Scientist: The target is a bacterial DUF2442 domain-containing protein, or possibly one domain of it: MAAAERRHTRAIAWDHTGDGVVPYRATIDGRVHEIRINDFPAEPLYTLLVDGEEVEDLDDWPVAWTRPATPQALLDKLANAKRT

The starting binder is an antibody Fv: VH: DVQLQESGPSLVKPSQTLSLTCSVTGDSVTYNAWSWIRKFPGNRLEYMGFVLPFGITQYNPSLKSRISITRDTSKNQYYLDLNSVTTEDTATYYCANGSGVYWGQGTLVTVSA VL: DIVLTQSPATLSVTPGNSVSLSCRASQSVSNKLHWYQQKSHESPRLLIKYASTLLSGIPSRFSGSGSGTDFTLSINSVETEDFGMYFCQQAESNPVTFGGGTKLEIK

The predicted pose of the binder on its target:
């Protein structure tokens, strides 16, 4: 809890990976942080991984975290996949 | 702090389209899941559907031919359109985030001639 | 659709006593079962997610248990603000469904 609270109040600017399954990445204090999108609603929408290990589920993004714009190519791919 | 508020007409005539807006503050409609739920007279709740990040939707199959959930990221709003309503669509309509932690206060929509 | 059957439909209790509310699913929902409270003229309030995880800010007198098809919400030492409707909700299968509710009322 205390570590998660410190992480959530920290200003983090996430980069987009170009991948639809693990769309966000940031390196923080030398450790790779990644956000995985899950199979909602059976699972929480996102999971935070730190150096590949699951550390928390996310339903709401912390205010301090900044997300990049989604690449258009990924948006097109996701829209087509849902039609099938 | 995340807040949601429903707006739209309180009275809709049969066969028309029920259209509601959910205004969101404190979070982006782009990056989370956002849902519509309704409560019928007699306290029965029905999950209508949701829009996922990137604009992908999932609807209750019982409503699939009539329902549309869309969003406007520039206004930070998402919408419910329910076509061809009948008196059986009379309910209190709620918007909520996907996790069910944040809800609007609800808006009663009556379908009556 | 997965049907959630809540029992009893109405539960009368004197404040200070403990109660358990039942939710049974027509097929397994694993741990994908959530509990909501709804008081008159208010929106639903999420109490417990994934069968047993208490949300932040919810009093510890609330707890949840179960998996698969049989789930229980327990309220230890009911307080006057606890009266109202309680709904279970499954998220395992589309469509997401709710139970019919249990009304908790003062005896």
């Amino acid at each position: 809890m205390a570590a998660a609270e410190r992480r959530h109040t920290r200003a983090i600017a996430w980069d987009h990976t170009g991948d639809g399954v693990v769309p966000y990445r940031a390196t923080i204090d030398g450790r790779v942080h990644e956000i995985r999108i899950n199979d909602f609603p059976a699972e929480p929408l996102y999971t935070l991984l730190v150096d590949g290990e699951e550390v928390e589920d996310l339903d709401d993004w912390p205010v301090a975290w900044t997300r990049p714009a989604t690449p258009q190519a990924l948006l097109d791919k996701l829209a087509n996949a849902k039609r099938t | 702090d995340v807040q949601l508020q429903e707006s739209g007409p309180s009275l809709v005539k049969p066969s028309q389209t029920l259209s509601l807006t959910c205004s969101v503050t404190g979070d982006s409609v782009t990056y989370n899941a956002w849902s519509w739920i309704r409560k019928f007279p007699g306290n029965r709740l029905e999950y209508m559907g949701f829009v996922l990040p990137f604009g992908i939707t999932q609807y209750n199959p019982s409503l699939k031919s009539r329902i549309s959930i869309t969003r406007d990221t520039s206004k930070n709003q998402y919408y419910l359109d329910l076509n061809s309503v009948t008196t059986e669509d009379t309910a209190t309509y709620y918007c909520a985030n996907g996790s069910g932690v944040y809800w609007g206060q609800g808006t009663l929509v009556t379908v009556s001639a | 659709d997965i049907v959630l059957t809540q029992s009893p439909a109405t539960l009368s209790v004197t404040p200070g006593n403990s109660v358990s509310l039942s939710c049974r699913a027509s097929q397994s929902v694993s741990n994908k079962l959530h509990w909501y409270q709804q008081k008159s003229h208010e929106s639903p309030r999420l109490l417990i997610k994934y069968a047993s995880t208490l949300l932040s800010g919810i009093p510890s007198r609330f707890s949840g248990s179960g998996s698969g098809t049989d789930f229980t919400l327990s309220i230890n030492s009911v307080e006057t603000e606890d009266f109202g409707m309680y709904f279970c909700q499954q998220a395992e299968s589309n469509p997401v469904t709710f139970g019919g509710g249990t009304k908790l009322e003062i005896k």

Residues are numbered sequentially along each chain. How does the design sit?

Colleague: Every structure and effect here is a prediction, with no binding measurements behind it. Heavy-chain A33, F50 and L52 gather around the target's F40, while F54 and I56 reach its helical residues, including L78. The light chain meets the target loop at P41, A42 and P44. Light-chain K49 forms a salt bridge with target D59, and heavy-chain D27 forms one with target R67. Each step alters the template, meaning the best design so far.

Scientist: Take heavy-chain Y31D, in CDR-H1. The tyrosine lies against target R67 and hydrogen-bonds to the P68 backbone, while its own backbone bonds to Y46. What happens?

Colleague: The substitution is expected to enhance affinity, and it enters the template. Aspartate keeps the Y46 bond, forms a salt bridge with R67 and hydrogen-bonds to target Y24. It also rests against target W61 and bonds to it through its backbone. A short, negative side chain probably complements the arginine better than a bulky ring.

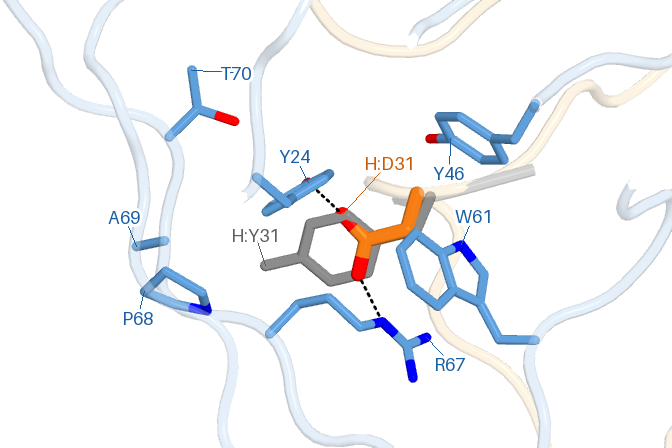
Heavy-chain Y31D near target Y24, Y46, W61 and R67, with the old side chain gray, the new one orange and target residues blue. The close-ups each come from a single predicted structure, whose polar contacts are dashed; a bond that most other predictions lack is treated as absent in the text.

Scientist: What about light-chain A91S, in CDR-L3? The alanine sits against target P41 and shares a backbone hydrogen bond with A42.

Colleague: It ranks worse, so alanine stays. Serine preserves both interactions, though the salt bridge from light-chain K49 to target D59 disappears. The hydroxyl gains no target partner and may be poorly suited to the nonpolar proline ring.

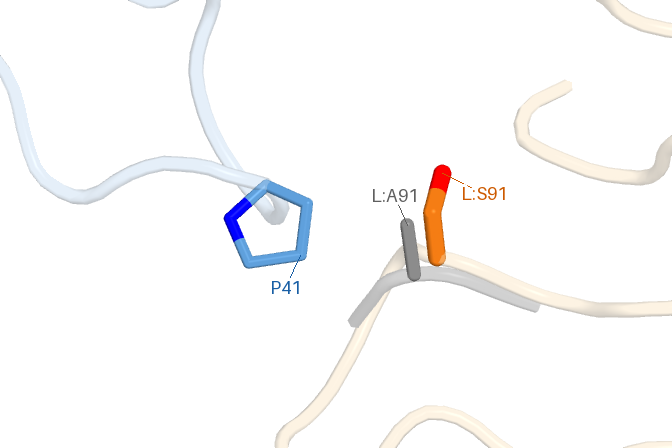
Light-chain A91S beside target P41.

Scientist: Heavy-chain F50, in CDR-H2, presses against target F40 and P41. How does F50W fare?

Colleague: Affinity is predicted to fall, and the template keeps phenylalanine. Tryptophan touches the same residues, but heavy-chain D31 loses its backbone bond to target W61. The larger ring may shift the binder slightly.

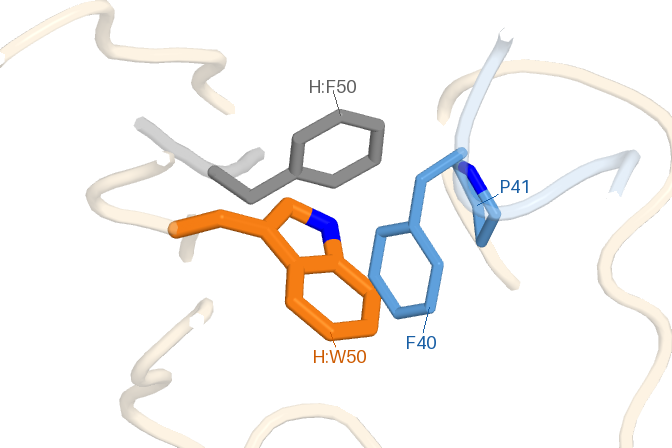
Heavy-chain F50W with target F40 and P41.

Scientist: Suppose light-chain A91W replaces that alanine beside target P41 and A42?

Colleague: That ranks far worse and is dropped. The complex has no reliably predicted arrangement, so I can't describe new contacts. Together with serine, it suggests that this spot prefers something small and nonpolar.

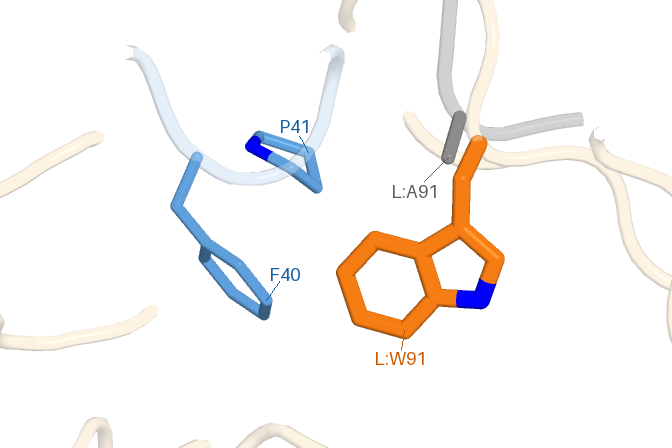
Light-chain A91W near target F40 and P41.

Scientist: And heavy-chain F50Y, adding a hydroxyl to the ring that meets target F40 and P41?

Colleague: It is expected to reduce affinity, leaving the template unchanged. Tyrosine retains both contacts without gaining a hydrogen bond to the target. Like tryptophan, it adds size and a polar group, which this hydrophobic patch seems not to reward.

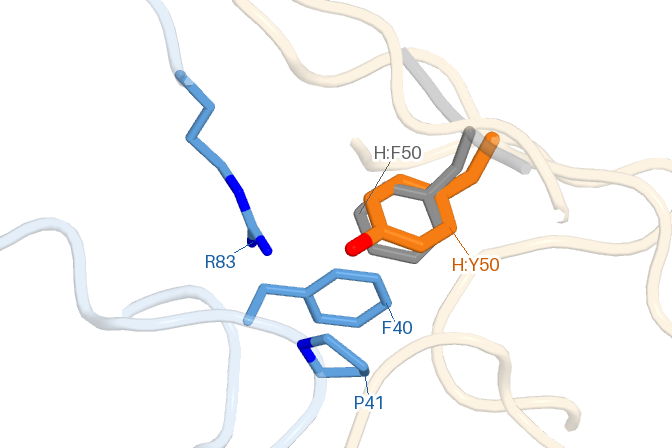
Heavy-chain F50Y with target F40, P41 and R83.

Scientist: In CDR-H3, heavy-chain G98 only grazes target F40. What does G98S do?

Colleague: Predicted affinity drops sharply, so glycine remains. Serine actually settles against F40 and hydrogen-bonds to target D60 and the D59 backbone, although heavy-chain D31 loses its bond to target Y24. Those gains don't explain the drop. Perhaps the loop needs a backbone shape that glycine adopts more easily.

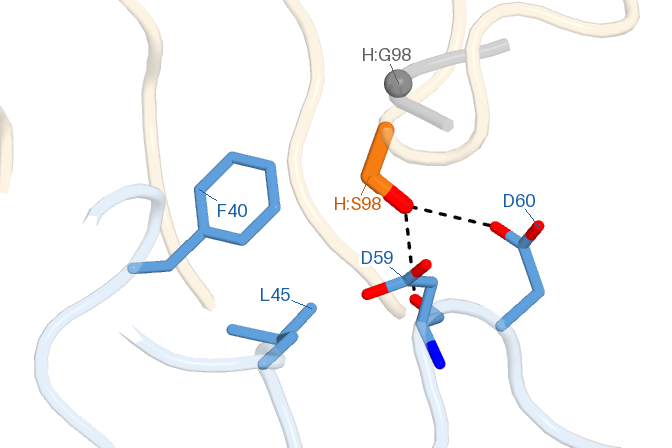
Heavy-chain G98S among target F40, L45, D59 and D60.

Scientist: Heavy-chain L52, in CDR-H2, also leans on target F40. How does L52F compare?

Colleague: It ranks about level, and leucine is retained. Phenylalanine still meets F40. Heavy-chain A33 picks up target L45, while light-chain K49 loses its salt bridge. Either hydrophobic side chain appears adequate here.

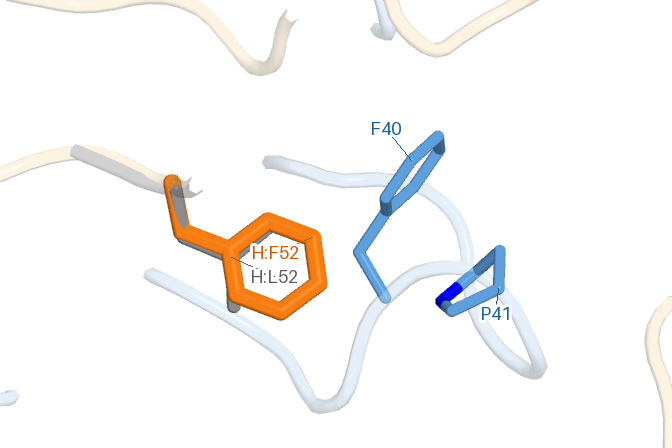
Heavy-chain L52F near target F40 and P41.

Scientist: Light-chain Y50, in CDR-L2, rests on target P44. What follows from Y50L?

Colleague: Little change in affinity is expected, so tyrosine stays. Leucine has no lasting target contact, and light-chain K49 again loses its salt bridge to target D59. Neither interaction seems essential.

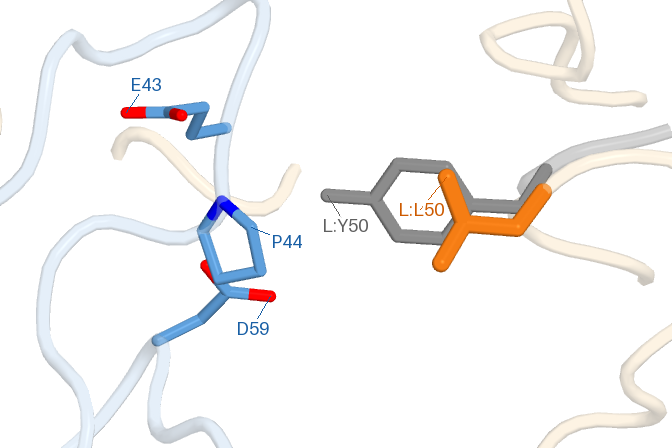
Light-chain Y50L near target E43, P44 and D59.

Scientist: Consider heavy-chain F54Y, in CDR-H2. In the current template, the phenylalanine touches target P23, T70, L74 and L78.

Colleague: This one ranks better and is carried forward with D31. The ring stays against T70, L74 and L78, and tyrosine now touches target G20 and hydrogen-bonds to its backbone. Heavy-chain D31 loses its bond to target Y24. The benefit plausibly comes from anchoring the hydroxyl while keeping hydrophobic packing, something tyrosine at heavy-chain position 50 doesn't manage.

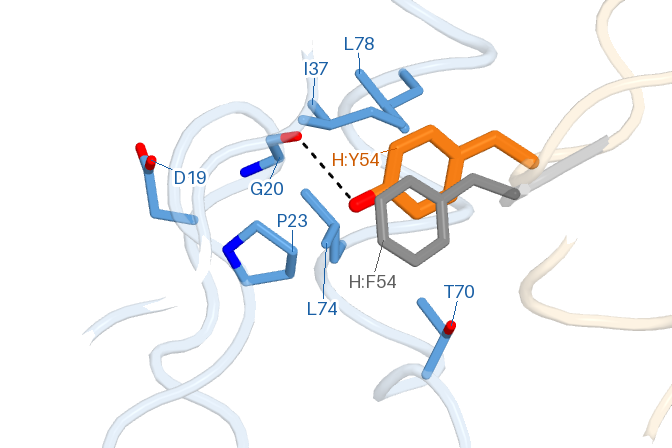
Heavy-chain F54Y with target G20, P23, T70, L74 and L78.

Scientist: Heavy-chain T30, in CDR-H1, has no consistent contact with the target. What about T30E?

Colleague: Glutamate is expected to enhance affinity, and it joins D31 and Y54 in the template. It hydrogen-bonds to both the backbone and side chain of target T70. Neighboring heavy-chain D31 also recovers its bond to target Y24. The longer side chain probably spans a gap that threonine cannot.

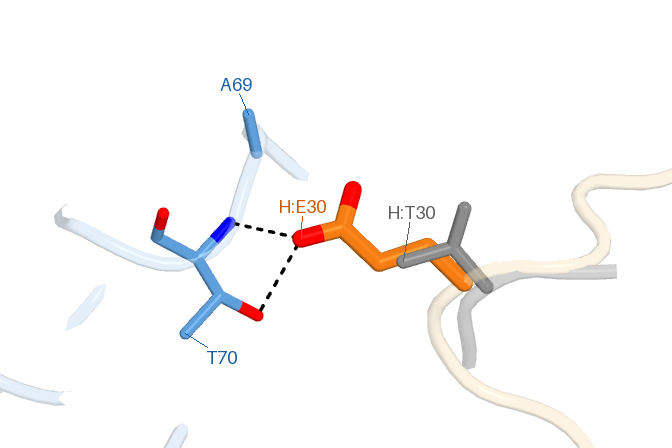
Heavy-chain T30E beside target A69 and T70.

Scientist: Heavy-chain D31 now engages target Y24, Y46, W61 and R67. What if D31Y restores the original residue?

Colleague: The design ranks far worse, and aspartate keeps its place. Tyrosine resumes its old contacts with target Y46, R67 and P68, giving up the salt bridge and the bonds to Y24 and W61. Heavy-chain P53 also loses touch with target I37. This supports the idea that the aspartate's polar network matters, even with E30 and Y54 present.

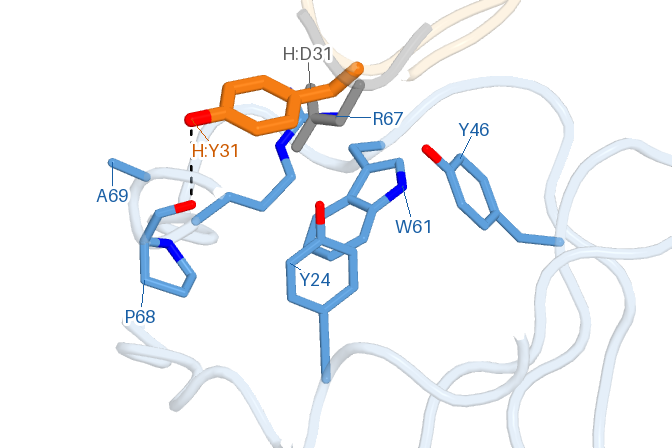
Heavy-chain D31Y among target Y24, Y46, W61, R67 and P68.

Scientist: How about light-chain Y50T, swapping the ring on target P44 for a small polar side chain?

Colleague: The ranking hardly moves, and the template stands. Threonine, like leucine, makes no persistent target contact. Both results suggest that covering P44 contributes little.

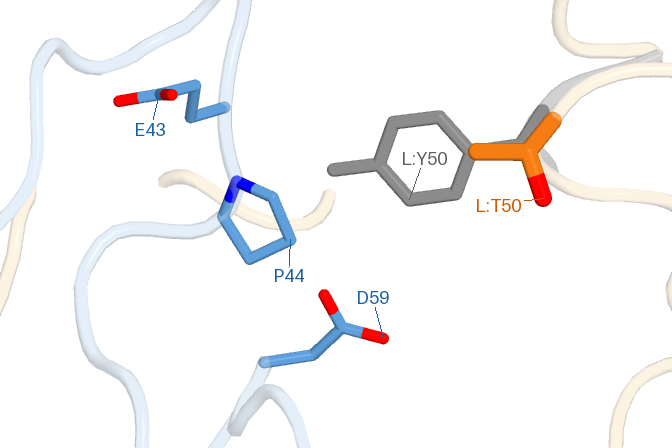
Light-chain Y50T near target E43, P44 and D59.

Scientist: Heavy-chain G55, in CDR-H2, just brushes target K82. What comes of G55A?

Colleague: Predicted affinity is essentially unchanged, so glycine is kept. Alanine holds no stable contact with the target. The loop apparently accommodates a methyl group without profiting from it.

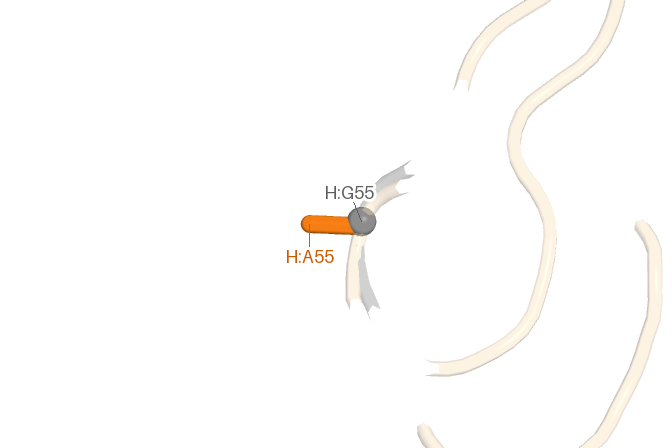
Heavy-chain G55A, with no target residue close enough to be drawn.

Scientist: In CDR-H3, heavy-chain V101 makes only glancing contact with target D60. And V101Y?

Colleague: The two rank about equally, and valine remains. Tyrosine likewise only skims D60, so the extra bulk probably stays outside the main interface.

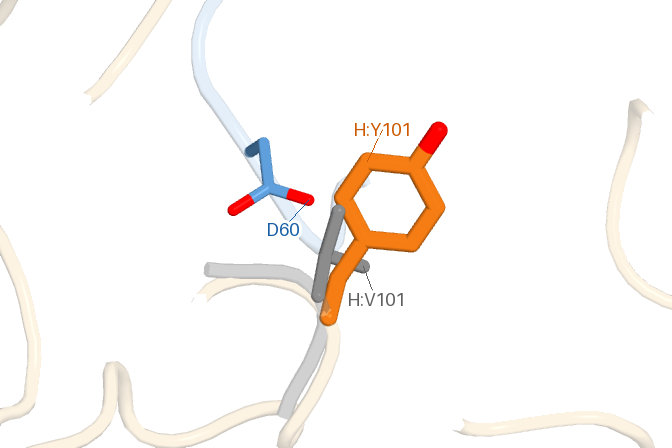
Heavy-chain V101Y near target D60.

Scientist: Heavy-chain P53, in CDR-H2, nestles against target I37 and L45. What does P53S do?

Colleague: It is expected to reduce affinity greatly, so proline is retained. Serine makes only faint contact with target I37 and Y46, and heavy-chain D31 loses its backbone bonds to target Y46 and W61. Proline likely supplies both a nonpolar surface and a rigid turn that helps position nearby residues.

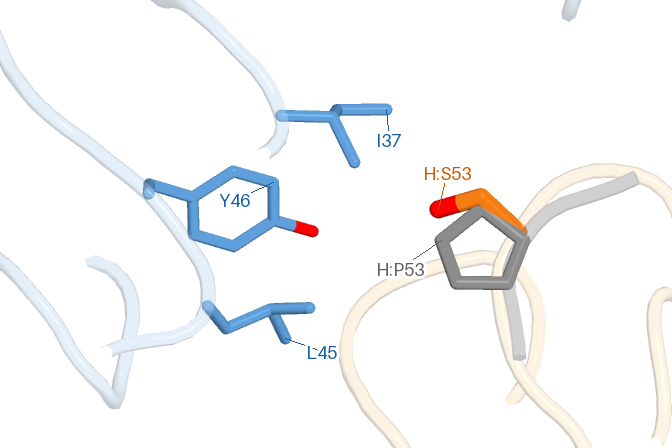
Heavy-chain P53S with target I37, L45 and Y46.

Scientist: Which design comes out best overall?

Colleague: The one carrying heavy-chain T30E/Y31D/F54Y, with the light chain unchanged. It ranks far better than the start, and its interface is predicted with confidence.

Its sequences are: VH: DVQLQESGPSLVKPSQTLSLTCSVTGDSVEDNAWSWIRKFPGNRLEYMGFVLPYGITQYNPSLKSRISITRDTSKNQYYLDLNSVTTEDTATYYCANGSGVYWGQGTLVTVSA VL: DIVLTQSPATLSVTPGNSVSLSCRASQSVSNKLHWYQQKSHESPRLLIKYASTLLSGIPSRFSGSGSGTDFTLSINSVETEDFGMYFCQQAESNPVTFGGGTKLEIK

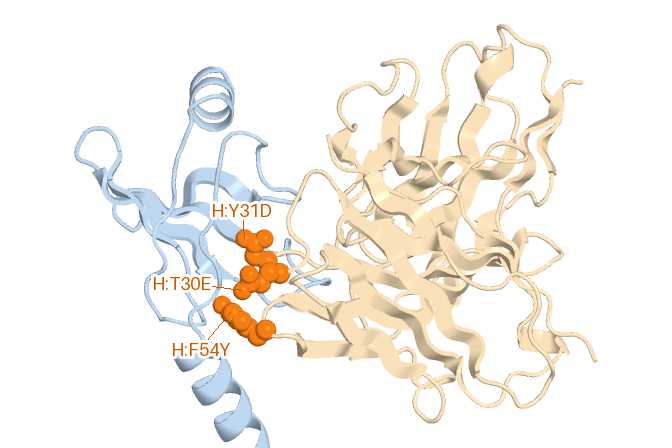
The whole final complex, with the target pale blue, the binder pale orange and side chains that differ from the start shown as orange spheres.

Scientist: So what does this target want from a binder?

Colleague: The predictions favor polar groups with well-placed partners around a hydrophobic center. On the heavy chain, that means aspartate at 31 for target R67 and Y24, glutamate at 30 for target T70, and tyrosine at 54 to lie against the target's leucines while bonding to its G20 backbone.

In the center, they favor heavy-chain F50 and light-chain A91 against the target's F40–P41 loop, heavy-chain P53 against target I37 and L45, and glycine at heavy-chain 98. Heavy-chain 52 accepts leucine or phenylalanine, while heavy-chain 55 and 101 and light-chain 50 tolerate the alternatives tried.

They argue against extra bulk or polarity at heavy-chain 50 and light-chain 91, tyrosine at heavy-chain 31, and serine in place of heavy-chain P53 or G98, even where it adds hydrogen bonds.